Interviewer: The target is an SH2 domain-containing protein from Amniota.

Target sequence: MIRGRPDDLLNAHNNLSLPQRQHQRTPHAPAPSSLPTHYRAFRSCEWEVVERSLNILQASDFYWGPLSVSEAHAKLQQEPVGTYLVRDSSQGNCLFSVSVRMPAGPVSLRISFREGYFWLKDWFSDCVVRLLEMVVAGTQANPIHCDEMGGTPLVFSEPLCRNHRVVPKL

Starting minibinder: SVERAYRKVAVLAKYVKIKIDERAGTLSPEQTQALQDEHNRESAEIERRKRALPDAGSAEALRRFFAFEVPVIRRLIERALSQ

Modelled complex:
């Protein structure tokens, strides 16, 4: 299985695709000749990736915004193992985190963004929602064994949606 | 919605701060401080406007907010990367 494996990522070909010859490059912004030269030096593809992924993520029901880590863990405590949600990261160097219910309780993992991609373990994508679809499929085939979590296998299964639960009468 | 607009601006502002911090090792201390001060000033102004314009609820208020704040944040990151 090549998806999600550390040494043989599906995304190895993506590492070769890009034009992030981002040394001293000539940019091609969407509105090219109207921009001043110093604005054209900006790596517009990363900005556009973040903005586009955020638009898609905000449309999802499992993005919980500024929910704290403790609030996320409280919401996951009574959910089935593998239930997950995405939230803003409390870490200064990451935009998002995913919180997931493990057998011993909820844990949180950082989603880093570098070189135009969001990363979780060895999976990566330019879209957080797609990244999590890949992680769900990949961990169901080959659970992650995280030494930081006592070696317990980590499996993602279903998102926790903000409005999927209807509260019955008391 | 106005809440989604503010969330977008907040996330993009954090992205700008991350990029400034990544450049700190390749910029002079004075350049780094200038970018951080500009970012802090713009972030505070964005937050002040967020508080001063509570839910007007109109599509016009939302459109104006996006049209103004997103380009400001984008310009800050462009300056940080071009230094």
């Amino acid at each position: 299985m090549i998806r999600g494996r550390p040494d043989d990522l599906l995304n190895a070909h993506n590492n070769l695709s890009l034009p992030q010859r981002q040394h001293q490059r000539t940019p091609h912004a969407p509105a090219p000749s109207s921009l001043p030269t110093h604005y054209r030096a900006f790596r517009s593809c990363e900005w556009e990736v973040v903005e586009r992924s955020l638009n898609i993520l905000q449309a999802s029901d499992f993005y919980w915004g500024p929910l704290s880590v403790s609030e996320a863990h409280a919401k996951l405590q009574q959910e089935p193992v593998g239930t997950y949600l995405v939230r803003d990261s409390s870490q200064g160097n990451c935009l998002f985190s995913v919180s997931v219910r493990m057998p011993a309780g909820p844990v949180s993992l950082r989603i880093s963004f570098r070189e135009g991609y969001f990363w979780l373990k060895d999976w990566f994508s330019d879209c957080v929602v797609r990244l999590l679809e890949m992680v769900v499929a990949g961990t169901q085939a080959n659970p992650i064994h995280c030494d930081e979590m006592g070696g317990t296998p980590l499996v993602f299964s279903e998102p926790l949606c903000r409005n999927h639960r209807v509260v019955p009468k008391l | 919605s106005v809440e989604r607009a503010y969330r977008k601006v907040a996330v993009l502002a954090k992205y700008v701060k991350i990029k400034i911090d990544e450049r700190a090792g390749t910029l002079s201390p004075e350049q780094t401080q200038a970018l951080q001060d500009e970012h802090n000033r713009e972030s505070a102004e964005i937050e002040r406007r967020k508080r001063a314009l509570p839910d007007a609820g109109s599509a016009e208020a939302l459109r104006r907010f996006f049209a103004f704040e997103v380009p400001v944040i984008r310009r800050l990151i462009e300056r940080a990367l071009s230094q």

All structures and effects on binding are computed, and none has been tested experimentally.

What does I18F+R74V do to the binder?

Designer: It is predicted to weaken binding. I18, on helix 1, rests against the target's N93, C94 and L95, while R74, on helix 3, lies against its F42 and W47. The candidate cannot be placed reliably on the target, so contacts cannot explain the loss. The starting design stays.

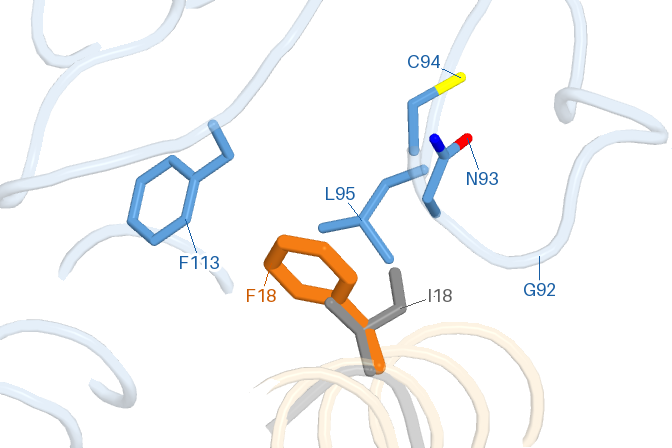
I18F near target N93, C94 and L95, with the old side chain gray, the new one orange and target residues blue. Each close-up shows one of several predicted models, with close polar atoms joined by dashes; some don't hold up in repeat predictions, and the text doesn't count them.

Interviewer: And R7N+I73V?

Designer: Predicted affinity rises, making this the best design so far. On helix 1, R7 trades its salt bridge to target D88 for asparagine's hydrogen bonds to Q58, Y63 and D88. A short amide may suit that polar cluster. However, V73 on helix 3 also loses contact with target W47 and the binder moves, so neither change earns sole credit.

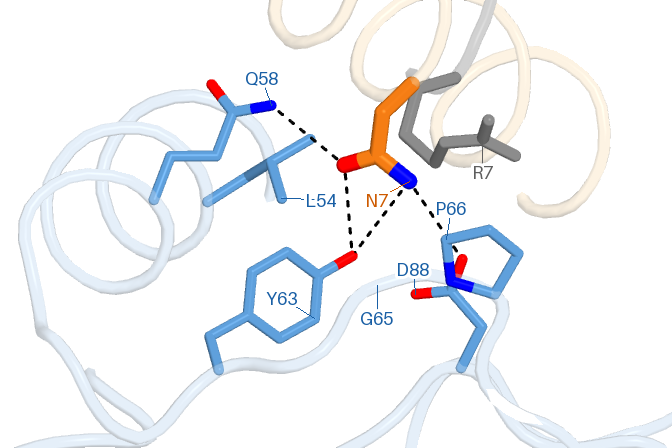
R7N beside target Q58, Y63 and D88.

Interviewer: Building on that, what about V11L+Y15F+I18H?

Designer: The modelled interface deteriorates, so these helix 1 changes are dropped. L11 adds target L95 to its contacts, but F15 loses target L95, F113 and a hydrogen bond to W47's backbone. H18 leaves the target's N93–L95 loop for F113. Together they may unseat the helix.

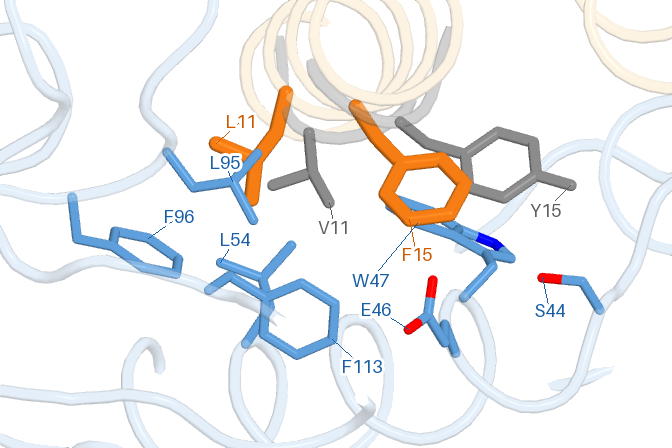
Y15F and V11L near target W47, L54 and L95, with the old binder overlaid on the new pose.

Interviewer: How does K8H+I18V fare?

Designer: It is predicted to destabilize the complex severely and is discarded. K8, on helix 1, touches target L54 and hydrogen-bonds to N55, and I18 covers the target's N93–L95 loop. Shorter replacements might reach less well, but there is no trustworthy arrangement to inspect.

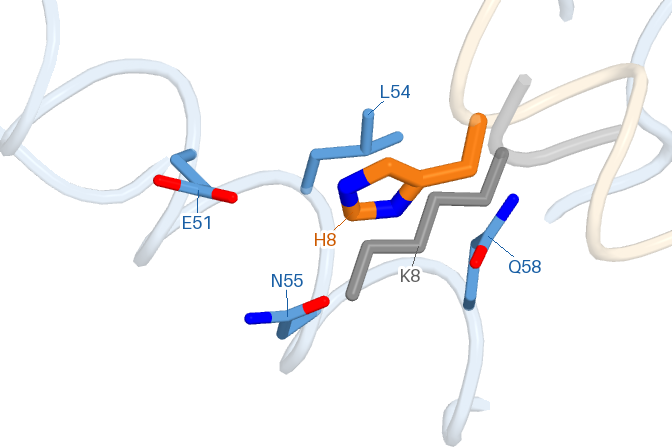
K8H near target E51, L54 and N55.

Interviewer: What about Y15F+R23K?

Designer: Predicted affinity is essentially unchanged, and neither is kept. F15 lacks tyrosine's hydrogen bond, but here retains target E46, W47, V50, L95 and F113 and adds F42. The ring therefore seems to matter more than the hydroxyl. Position 23, further along helix 1, makes no lasting contact either way.

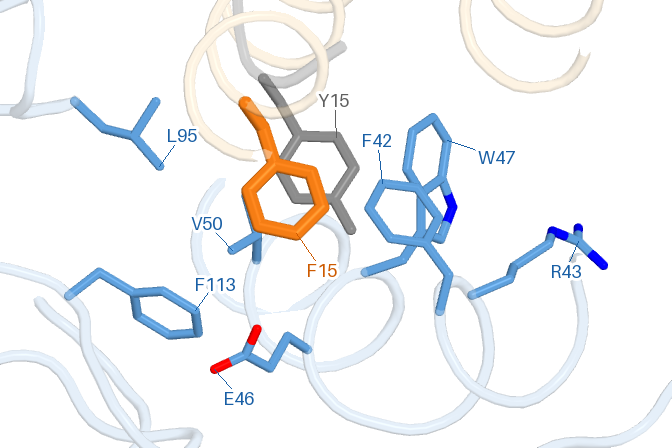
Y15F among target F42, W47, V50 and F113.

Interviewer: And K14M+K19R+L81E?

Designer: Predicted affinity falls steeply, so none carries forward. On helix 1, K14 hydrogen-bonds to the target backbone at S89, Q91 and C94, and K19 pairs with target E46. L81, on helix 3, has no regular partner. Methionine cannot donate lysine's hydrogen bonds, a plausible cause, though the changes come together and the candidate's placement is uncertain.

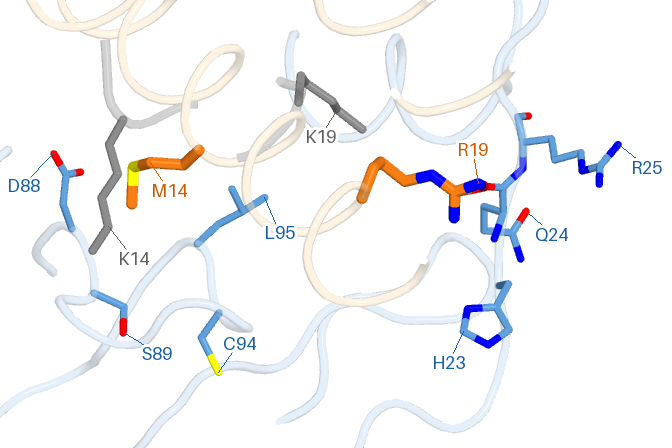
K14M and K19R, with target S89, C94 and L95.

Interviewer: What happens with V73L+I77A+S82A?

Designer: These helix 3 changes are predicted to strengthen binding greatly, giving the best design so far. None of the old residues consistently meets the target. Now L73 and A77 sit against its W47, A82 grazes its R43, and binder V11 gains target L95. A longer side chain beside a smaller one may cradle the tryptophan better, though their contributions cannot be separated.

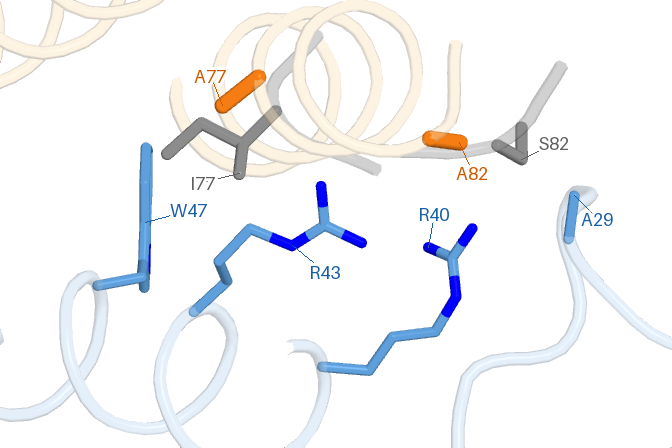
S82A and I77A, with target R43 and W47.

Interviewer: From there, V11Y+A82Y?

Designer: The pair is predicted to destabilize the complex and is left out. Y11 keeps valine's hydrophobic partners and adds hydrogen bonds to target Y63 and D88, while Y82 reaches target R40. But binder R4, early in helix 1, loses its hold on target Q58. The added bulk may displace the helix.

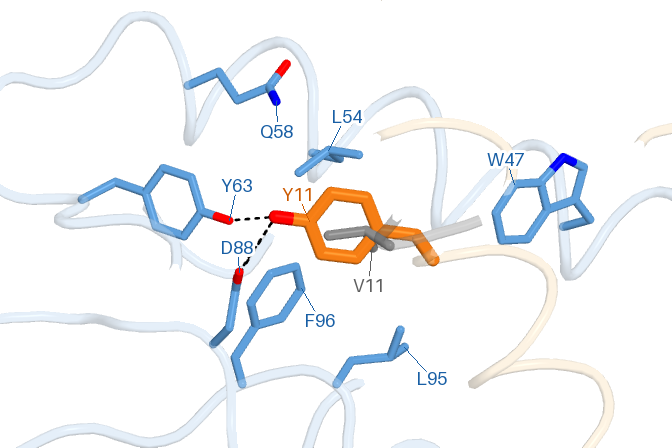
V11Y among target L54, Y63, D88 and F96.

Interviewer: How about F68R+R74E+A82S?

Designer: Predicted affinity falls, and the best design so far stands. R74 now forms a salt bridge with target E48, which E74 cannot make, although it still touches target W47. That loss may contribute. Elsewhere on helix 3, position 68 stays off the interface and 82 still only brushes target R43.

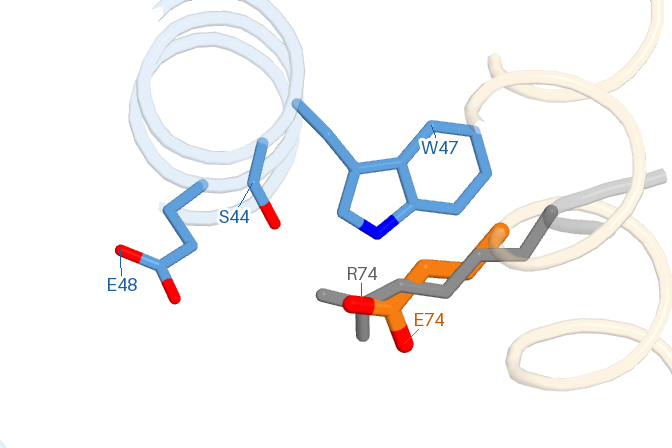
R74E near target S44, W47 and E48.

Interviewer: And N7H+R74S?

Designer: The modelled interface deteriorates sharply, so both are dropped. H7 preserves asparagine's hydrogen bonds to target Q58, Y63 and D88. S74 stays against target W47 but loses the bridge to E48, making it the likelier cause, though histidine is not cleared.

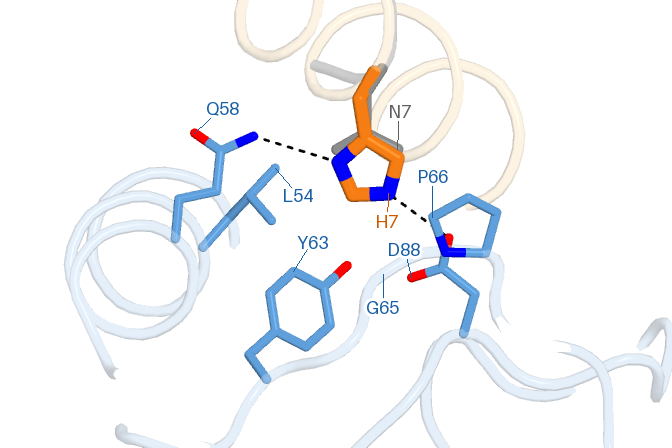
N7H near target Q58, Y63 and D88, with the old binder overlaid on the new pose.

Interviewer: What does K8E do alone?

Designer: It is predicted to weaken binding greatly and is rejected. Lysine's hydrogen bond to target N55 disappears, and a negative charge lands beside target E51. Repulsion probably drives the accompanying movement, in which binder R4 lets go of target Q58.

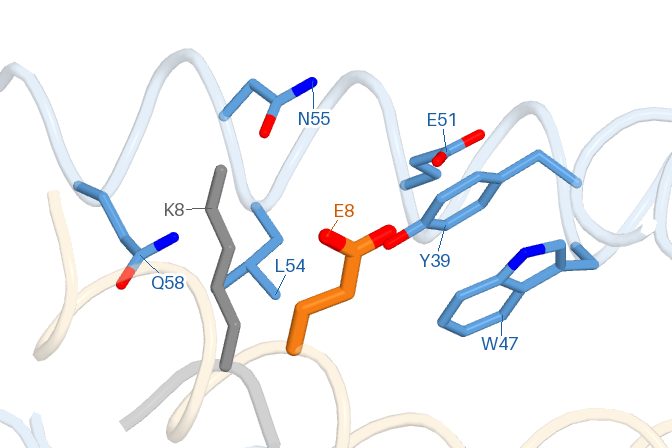
K8E beside target E51, L54 and N55.

Interviewer: And R74E by itself?

Designer: Predicted affinity falls a long way, so arginine stays. The bridge to target E48 is gone, E74 only skims target R43 and W47, and binder A77 comes off W47. This suggests that arginine helps hold helix 3 in place. The contacts do not clearly explain why the loss is milder alongside F68R+A82S.

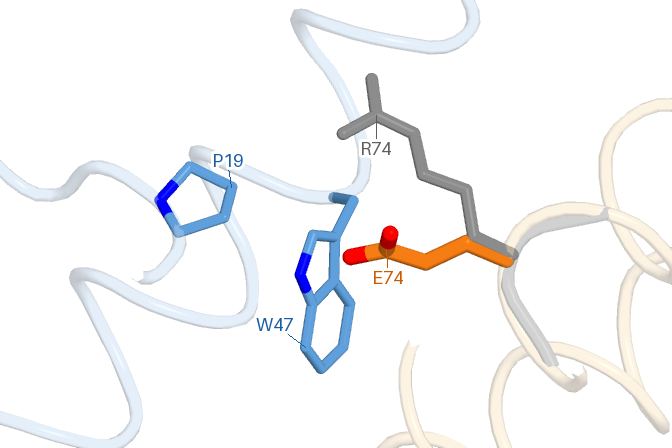
R74E with target P19 and W47, the old binder overlaid on the new pose.

Interviewer: What about K19L?

Designer: It is predicted to stabilize the complex and becomes the best design so far. The salt bridge to target E46 is lost, and leucine itself scarcely meets target R43. But the binder resettles: its E22 pairs with target R43, its R23 meets target L35, and its L81 reaches target S44. The benefit seems indirect, perhaps from removing a positive charge near R43.

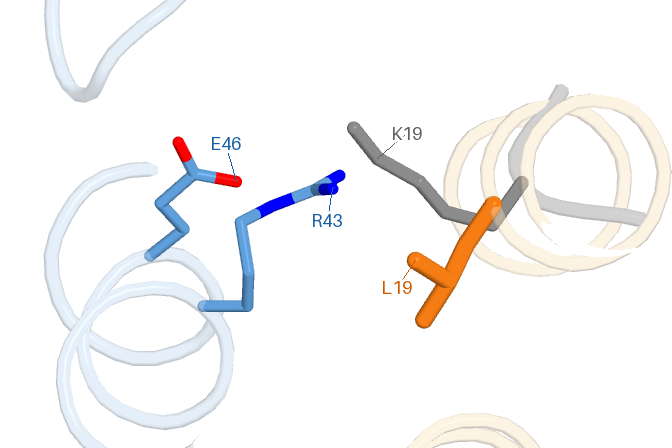
K19L near target R43 and E46.

Interviewer: On that background, R4E+Y15S+L81P?

Designer: They are predicted to weaken binding severely, and none is retained. S15 keeps target V50 and L95 but loses W47, F113 and the hydrogen bond to E46. E4 keeps only its backbone hydrogen bond to target Q58. P81 exchanges target R43 and S44 for Y39, and proline can distort a helix. Losing the ring probably matters, but all three could contribute.

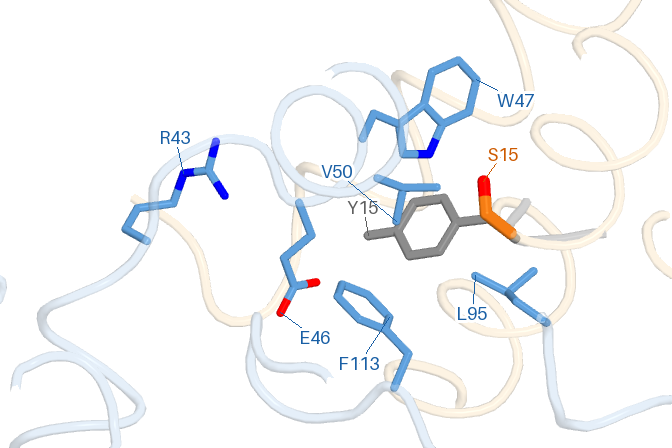
Y15S among target E46, W47, V50 and F113.

Interviewer: How does L19Q+E22F+R23M compare?

Designer: The modelled interface deteriorates badly, so this candidate is set aside. Q19 makes only glancing contact with target E46, F22 loses the salt bridge to target R43, and M23 leaves target L35. This end of helix 1 apparently gives up its contacts with little in return.

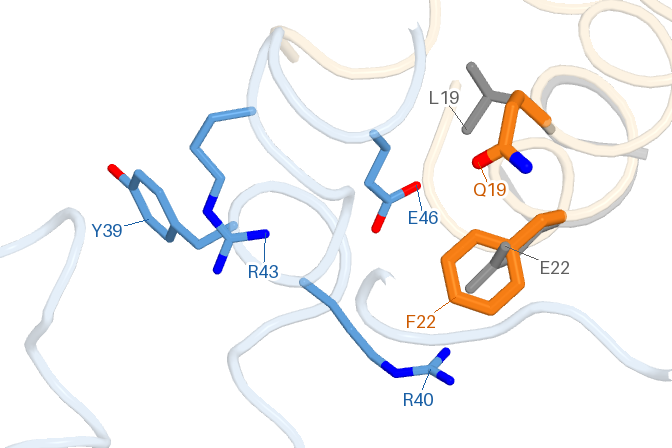
E22F and L19Q near target Y39, R43 and E46.

Interviewer: And K8Y+E22W?

Designer: Predicted affinity holds about level, and neither is adopted. K8's salt bridge with target E51 gives way to a tyrosine hydrogen bond, with the ring against target L54, N55 and Q58. W22 replaces the bridge to target R43 with packing against L35, Y39 and R43. New contacts may compensate at each site, or one change may offset the other.

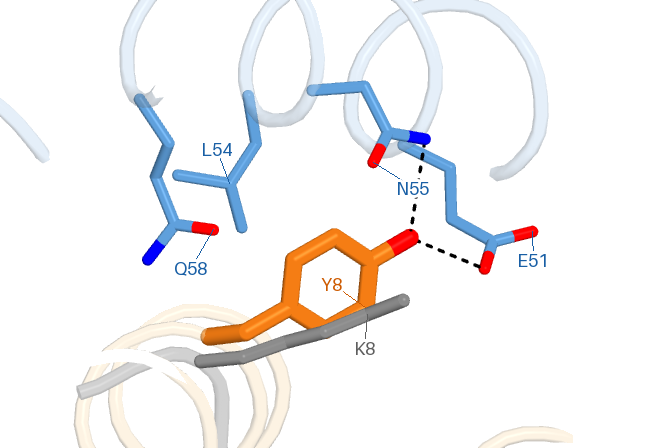
K8Y beside target E51, L54, N55 and Q58.

Interviewer: Which design is best overall?

Designer: The one carrying R7N+K19L+I73L+I77A+S82A, whose predicted affinity is far above the start's.

Its sequence: SVERAYNKVAVLAKYVKILIDERAGTLSPEQTQALQDEHNRESAEIERRKRALPDAGSAEALRRFFAFEVPVLRRLAERALAQ

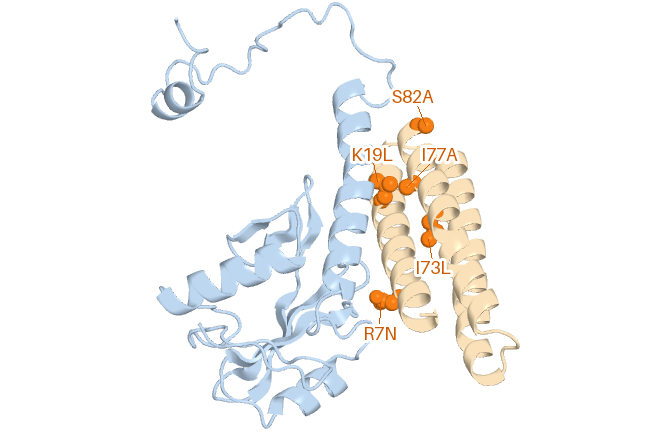
The final complex, with the target pale blue, the binder pale orange and side chains that differ from the start as orange spheres.

Interviewer: What does this target want from a binder?

Designer: The predictions favor a helix 1 with a hydrophobic middle: compact V11 against target L54 and F96, L12 against target W47, and an aromatic ring at 15 among target W47, V50, L95 and F113. Around it, N7 hydrogen-bonds to target Q58, Y63 and D88, K8 pairs with target E51, and K14 donates hydrogen bonds to the target's S89–C94 loop, where I18 also rests. Leucine is preferred to lysine at 19, with E22 and R23 engaging target R43 and L35.

On helix 3, they favor L73, A77 and R74 around target W47, with the arginine also pairing with target E48.

The clearest thing to avoid is glutamate at binder position 8 or 74. Less certainly, because these changes come in combinations, the predictions disfavor more bulk at 11, losing the ring at 15, and replacing K14 or I18.